# Fitting a nanobody to a fructose-like EIIB protein

How does a binder cover nonpolar side chains while accommodating the charged and polar groups beside them? That is the problem at this site on PTS system fructose-like EIIB component 2, from Escherichia coli O6:H1, where a strand and nearby helical surface mix valine and isoleucine with lysine, arginine, histidine and glutamine.

Target sequence: MTKIIAVTACPSGVAHTYMAAEALESAAKAKGWEVKVETQGSIGLENELTAEDVASADMVILTKDIGIKFEERFAGKTIVRVNISDAVKRADAIMSKIEAHLAQTA

Starting nanobody: DVQLVESGGGLVQPGGSLRLSCVASGFTLSDYTTGWVRQAPGKGLEWVSEIDGDLMEIYADSVKGRFAISRDNAKNTLYLQMNRLKPEDTAVYYCARGESLRGNIDYAGQGTQVTVSS

The two are predicted to dock like this:
């Protein structure tokens, strides 16, 4: 089973961080994939990704609008970078592109 | 007539930086998946990075955090900014177009040599 992990963060620490997390979760679940999304909002890290989560993940999605705390955790992983607005509005398209990339390697 | 022309390679010390350019003709970069693959001496092609239209950038784990792919649509030019270069990055770098550069390349350029050595 394909597993996706993601980290969302936005410059103001407001609703986009959480909206993107929800959109990515919904899009991944619609594909039948396992998914876990950490948010790095104004109140700190929530739903923090564990070392096990990272080790088992097939793809990592990071929003690129601001730097992600503790990015060194993702050493050894293929990284997808997206704007947070696209994670909110185009999560289905993001997941479809990821699916195509994963199929090319199988 | 599809053509991809790379430039910007050279000799650089470990820890250094280079910026590769790829001028595309015969197609519009933003309509396709484009990016970079490399071939180290005696090795097969290794996928490095690709950009899928305006949606996302994808990076191999070996270059994560050190390389940045970008595109200038007005110049129809693709870039690869390479920072904190390591001897392992020594390779011929090819600009490429395809469905997915990990396994389905339609066109590639002639390549530009990057050598990272003391």
């Amino acid at each position: 089973m394909t597993k996706i992990i993601a980290v969302t963060a936005c410059p103001s620490g407001v609703a986009h961080t959480y909206m993107a997390a929800e959109a990515l979760e919904s899009a991944a679940k619609a594909k039948g994939w396992e998914v876990k999304v950490e948010t790095q909002g104004s109140i700190g890290l929530e739903n923090e990704l564990t070392a096990e989560d990272v080790a088992s993940a097939d793809m990592v999605i990071l929003t690129k609008d601001i730097g992600i705390k503790f990015e060194e955790r993702f050493a050894g992983k293929t990284i997808v970078r997206v704007n947070i607005s696209d994670a909110v509005k185009r999560a289905d398209a993001i997941m479809s592109k990821i699916e195509a990339h994963l199929a090319q390697t199988a | 007539d599809v053509q991809l022309v790379e430039s910007g390679g050279g000799l650089v010390q470990p820890g250094g930086s280079l910026r590769l350019s790829c001028v595309a003709s015969g197609f519009t970069l933003s309509d396709y998946t484009t990016g970079w693959v490399r071939q180290a001496p005696g090795k097969g092609l290794e996928w490095v990075s690709e950009i899928d239209g305006d949606l996302m950038e994808i990076y191999a784990d070996s270059v994560k955090g050190r390389f940045a792919i970008s595109r200038d649509n007005a110049k129809n030019t693709l870039y690869l900014q390479m920072n904190r270069l390591k001897p392992e990055d020594t390779a011929v770098y090819y600009c490429a177009r395809g469905e997915s550069l990990r396994g389905n390349i339609d066109y590639a350029g002639q390549g530009t040599q990057v050598t990272v050595s003391s």

All structures and binding effects here come from computation, not measurement. Each design alters the parent, meaning the best design so far.

## Leucine 55 to glutamine and arginine 102 to glutamine

Binder Leu55 rests against target Arg90, Ala93 and Ile94, and binder Arg102 against target Thr105. What happens when both become glutamine?

Result: Predicted binding is weaker, and the parent stays. Gln102 keeps the Thr105 contact, but Gln55 trades its helix packing for a backbone hydrogen bond to target Lys64. Lost nonpolar contact is a plausible cause, though the changes are not tested separately.

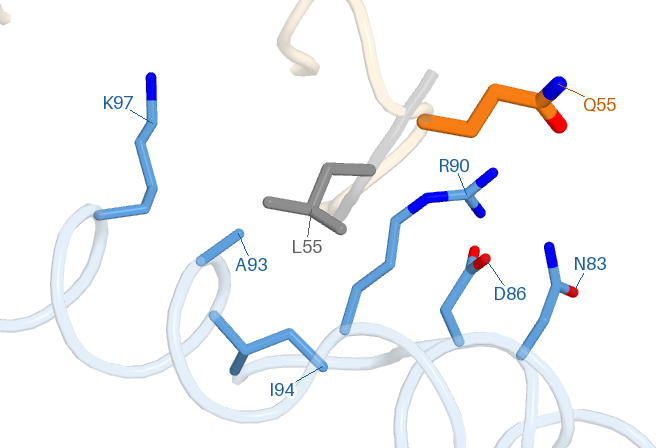
Leucine 55 to glutamine near target Arg90, Ala93 and Ile94, with the old side chain gray, the new one orange and target residues blue. Each close-up shows one of several predicted models, with close polar atoms joined by dashes; the discussion ignores those that don't recur across predictions.

## Glycine 103 to glutamine

Binder Gly103 only grazes target Gln104. Does giving it a glutamine side chain matter?

Result: The change is predicted to be harmless but no improvement, and is not kept. Gln103 lies against target Gln104 and hydrogen bonds to its backbone. That bond may simply replace one with water.

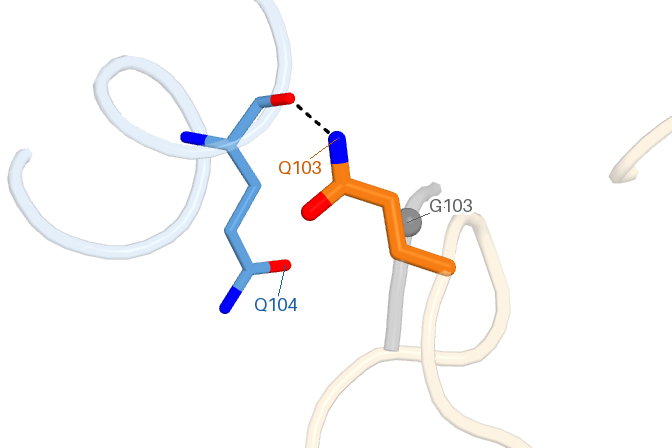
Glycine 103 to glutamine beside target Gln104.

## Methionine 56 to alanine

Binder Met56 sits against target Val80, Lys97 and Ile98. What follows from shortening it to alanine?

Result: This design is expected to be a much weaker binder and is dropped. No reliable pose emerges. Alanine probably cannot fill the space between strand and helix.

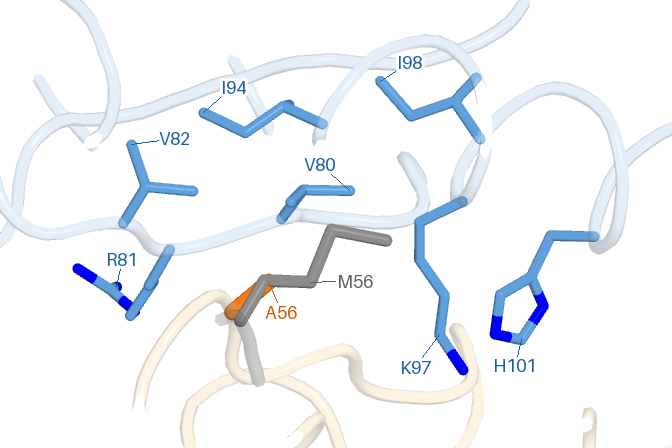
Methionine 56 to alanine among target Val80, Lys97 and Ile98.

## Serine 100 to leucine

Binder Ser100 contacts target Gln104. How does a larger, nonpolar leucine fare here?

Result: The change is predicted to be very harmful, so serine stays. The complex is too uncertain to read contacts from, but leucine may be too bulky for this polar spot.

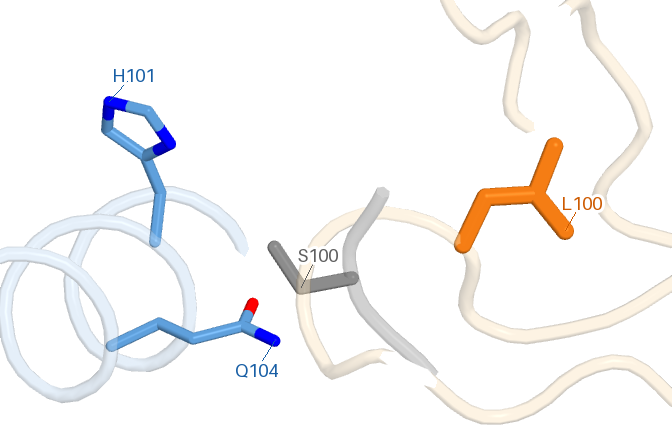
Serine 100 to leucine near target His101 and Gln104.

## Methionine 56 to tryptophan

What if tryptophan takes the place of binder Met56 against target Val80, Lys97 and Ile98?

Result: Predicted binding is far weaker, with no dependable pose, and methionine remains. Since alanine also loses, the space seems to need a side chain that fills it without a rigid, oversized ring.

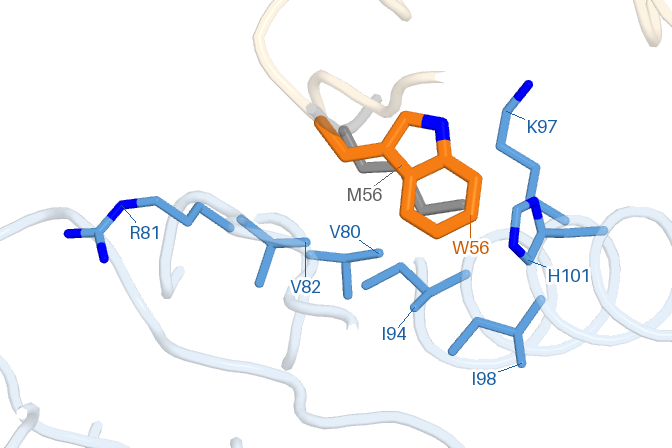
Methionine 56 to tryptophan among target Val80, Lys97 and Ile98.

## Isoleucine 58 to methionine

Binder Ile58 touches target Val80 and His101. What does an unbranched methionine do there?

Result: This design is expected to be a stronger binder and becomes the parent. Met58 keeps those contacts and reaches target Met59, while binder Lys64 gains a hydrogen bond to the backbone of target Phe74. The longer, flexible chain likely covers the nonpolar strand surface more fully.

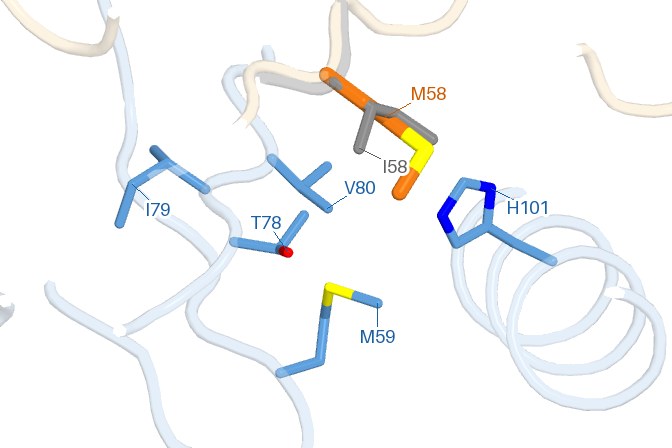
Isoleucine 58 to methionine near target Met59, Val80 and His101.

## Serine 100 to proline

In this parent, binder Ser100 lightly brushes target His101 and Gln104. What is the effect of proline?

Result: Predicted binding is much weaker, and the change is discarded. The binder cannot be placed with confidence. Proline restricts the backbone and removes serine's hydrogen bond donors, which may disturb the loop.

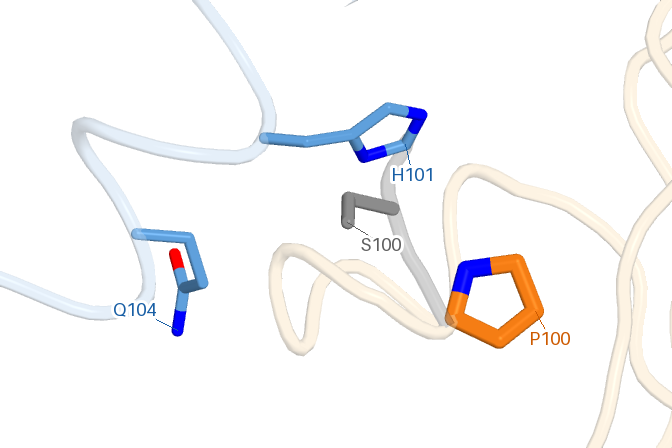
Serine 100 to proline near target His101 and Gln104.

## Aspartate 54 to tryptophan and serine 100 to aspartate

Binder Asp54 scarcely reaches target Asp86, and binder Ser100 skims target His101 and Gln104. How do tryptophan at 54 and aspartate at 100 fare together?

Result: The pair is predicted to be very harmful and is dropped. There is no trustworthy pose to inspect. Earlier losses at position 100 make the new aspartate a suspect, without isolating it.

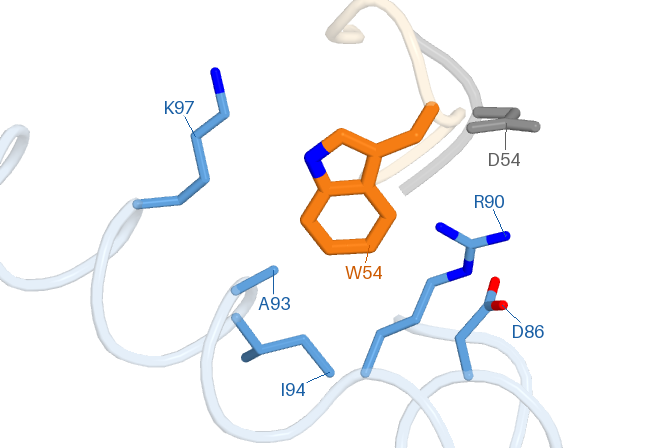
Aspartate 54 to tryptophan near target Asp86, Arg90 and Ile94.

## Aspartate 54 to tryptophan and arginine 102 to proline

Binder Arg102 hydrogen bonds to target His101 and also touches Thr105, while binder Asp54 hardly meets target Asp86. What if tryptophan at 54 comes with proline at 102?

Result: A weaker binder is expected, so the parent stands. Trp54 lies against target Asp86, Arg90 and Ile94, but binder Leu55 loses Arg90 and Ala93. Pro102 touches target Gln104 in place of arginine's partners. Tryptophan may displace leucine, proline may distort its loop, or both.

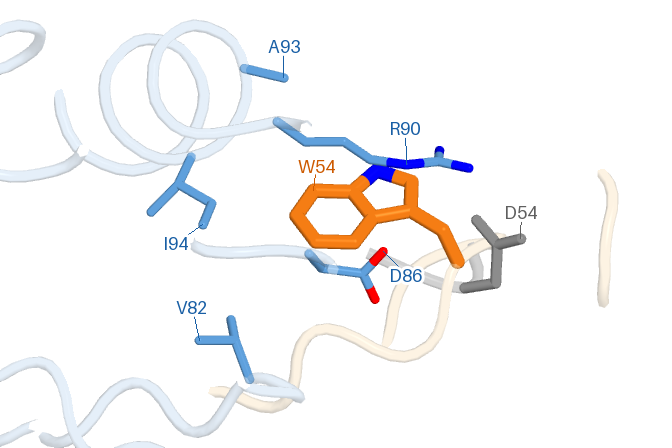
Aspartate 54 to tryptophan with target Val82, Asp86, Arg90, Ala93 and Ile94.

## Glutamate 50 to glutamine

Binder Glu50 now makes only marginal contact with target Lys97 and His101. What comes of glutamine, similar in shape but neutral?

Result: The change is predicted to be helpful and is carried forward. Gln50 merely grazes target His101, so contacts do not explain the gain. Perhaps a neutral group costs less to shield from water than a poorly paired charge.

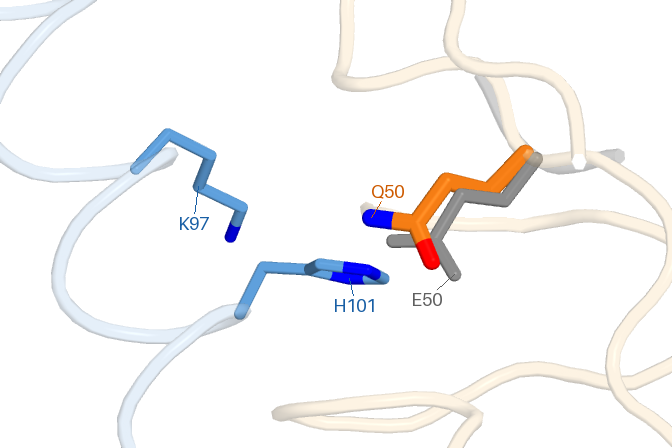
Glutamate 50 to glutamine near target Lys97 and His101.

## Asparagine 104 to serine

Binder Asn104 is just within reach of target Gln104. Does a smaller serine make a difference?

Result: Predicted binding is essentially unchanged, and the parent is retained. Ser104 makes no consistent target contact, suggesting that asparagine contributes little directly.

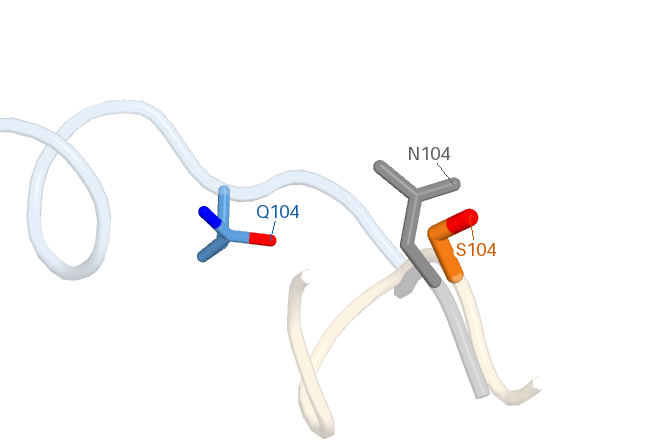
Binder asparagine 104 to serine beside target Gln104.

## Aspartate 52 to tryptophan and arginine 102 to isoleucine

Binder Asp52 contacts target Lys97. Binder Arg102 lies along target His101, Gln104 and Thr105, hydrogen bonding to the histidine. What happens with tryptophan at 52 and isoleucine at 102?

Result: Predicted binding is stronger, making this the new parent. Trp52 and Ile102 keep the same packing partners, without arginine's hydrogen bond. Binder Ser100 now hydrogen bonds to target His101, and binder Leu55 adds target Asp86. The new side chains may better cover the carbon-rich parts of polar residues, though neither change can be credited alone.

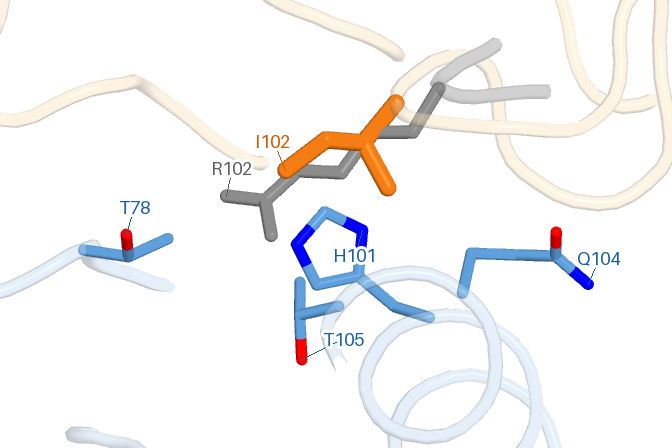
Arginine 102 to isoleucine near target His101, Gln104 and Thr105.

## Asparagine 104 to phenylalanine

Binder Asn104 still makes only glancing contact with target Gln104. What does a phenylalanine ring do here?

Result: The change is predicted to be harmful and is not adopted. Phe104 does settle against target Gln104, so the contacts leave the loss unexplained. With serine tolerated, bulk or exposed nonpolar surface may be responsible.

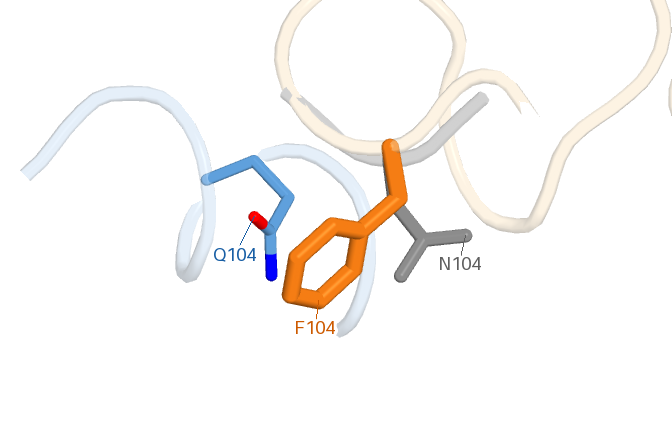
Binder asparagine 104 to phenylalanine beside target Gln104.

## Leucine 55 to glutamate

Binder Leu55 contacts target Asp86, Arg90, Ala93 and Ile94. How does negatively charged glutamate fare among these mixed neighbors?

Result: This design is expected to be a weaker binder, and leucine stays. Like glutamine earlier, Glu55 gives up that packing and makes a backbone hydrogen bond to target Lys64. Binder Met56 and Met58 lose some contacts, and binder Asp54 approaches the like charge of target Asp86. Leucine's nonpolar bulk probably helps seat the whole loop.

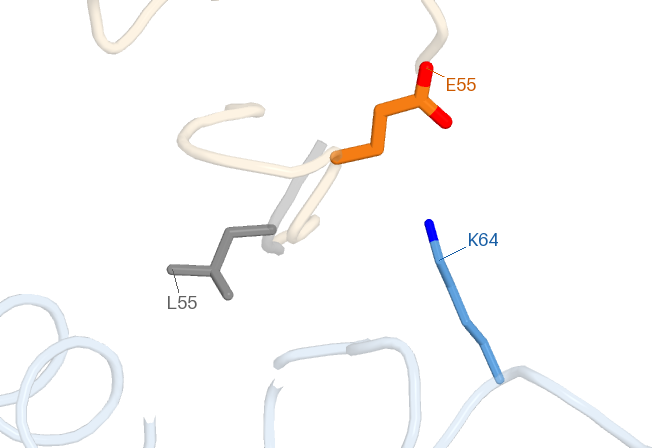
Leucine 55 to glutamate near target Lys64, with the old binder laid onto the new pose.

## What this target wants from a binder

The best design combines glutamate 50 to glutamine, aspartate 52 to tryptophan, isoleucine 58 to methionine and arginine 102 to isoleucine. Its interface is confidently modelled, and its predicted binding is far stronger than the starting nanobody's.

Final sequence: DVQLVESGGGLVQPGGSLRLSCVASGFTLSDYTTGWVRQAPGKGLEWVSQIWGDLMEMYADSVKGRFAISRDNAKNTLYLQMNRLKPEDTAVYYCARGESLIGNIDYAGQGTQVTVSS

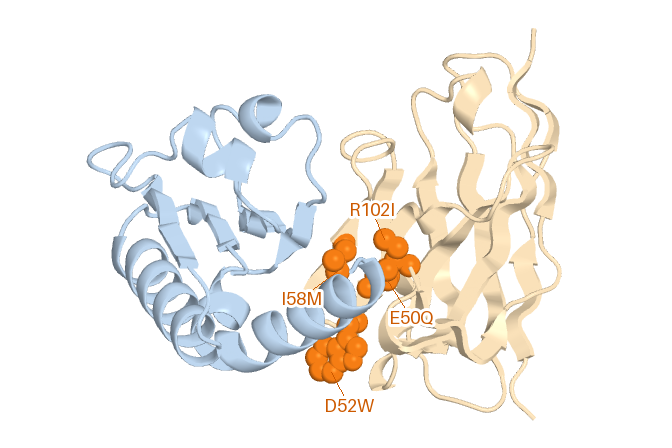
The final complex, with the target pale blue, the binder pale orange and side chains that differ from the start as orange spheres.

The predictions favor a nonpolar center: binder Leu55 against target Ala93 and Ile94, binder Met56 between strand and helix, and binder Met58 over target Met59 and Val80. Alongside it, binder Glu57 and Tyr59 pair backbones with target Arg81 and Ile79, and Glu57 forms a salt bridge with target Lys64, although no design tests these positions.

Around that center, they favor a binder with neutral Gln50, the combination of Trp52 and Ile102, and a small, polar Ser100 beside target His101. They argue against polar replacements for binder Leu55, much smaller or bulkier residues at 56, leucine, proline and possibly aspartate at 100, and phenylalanine at 104.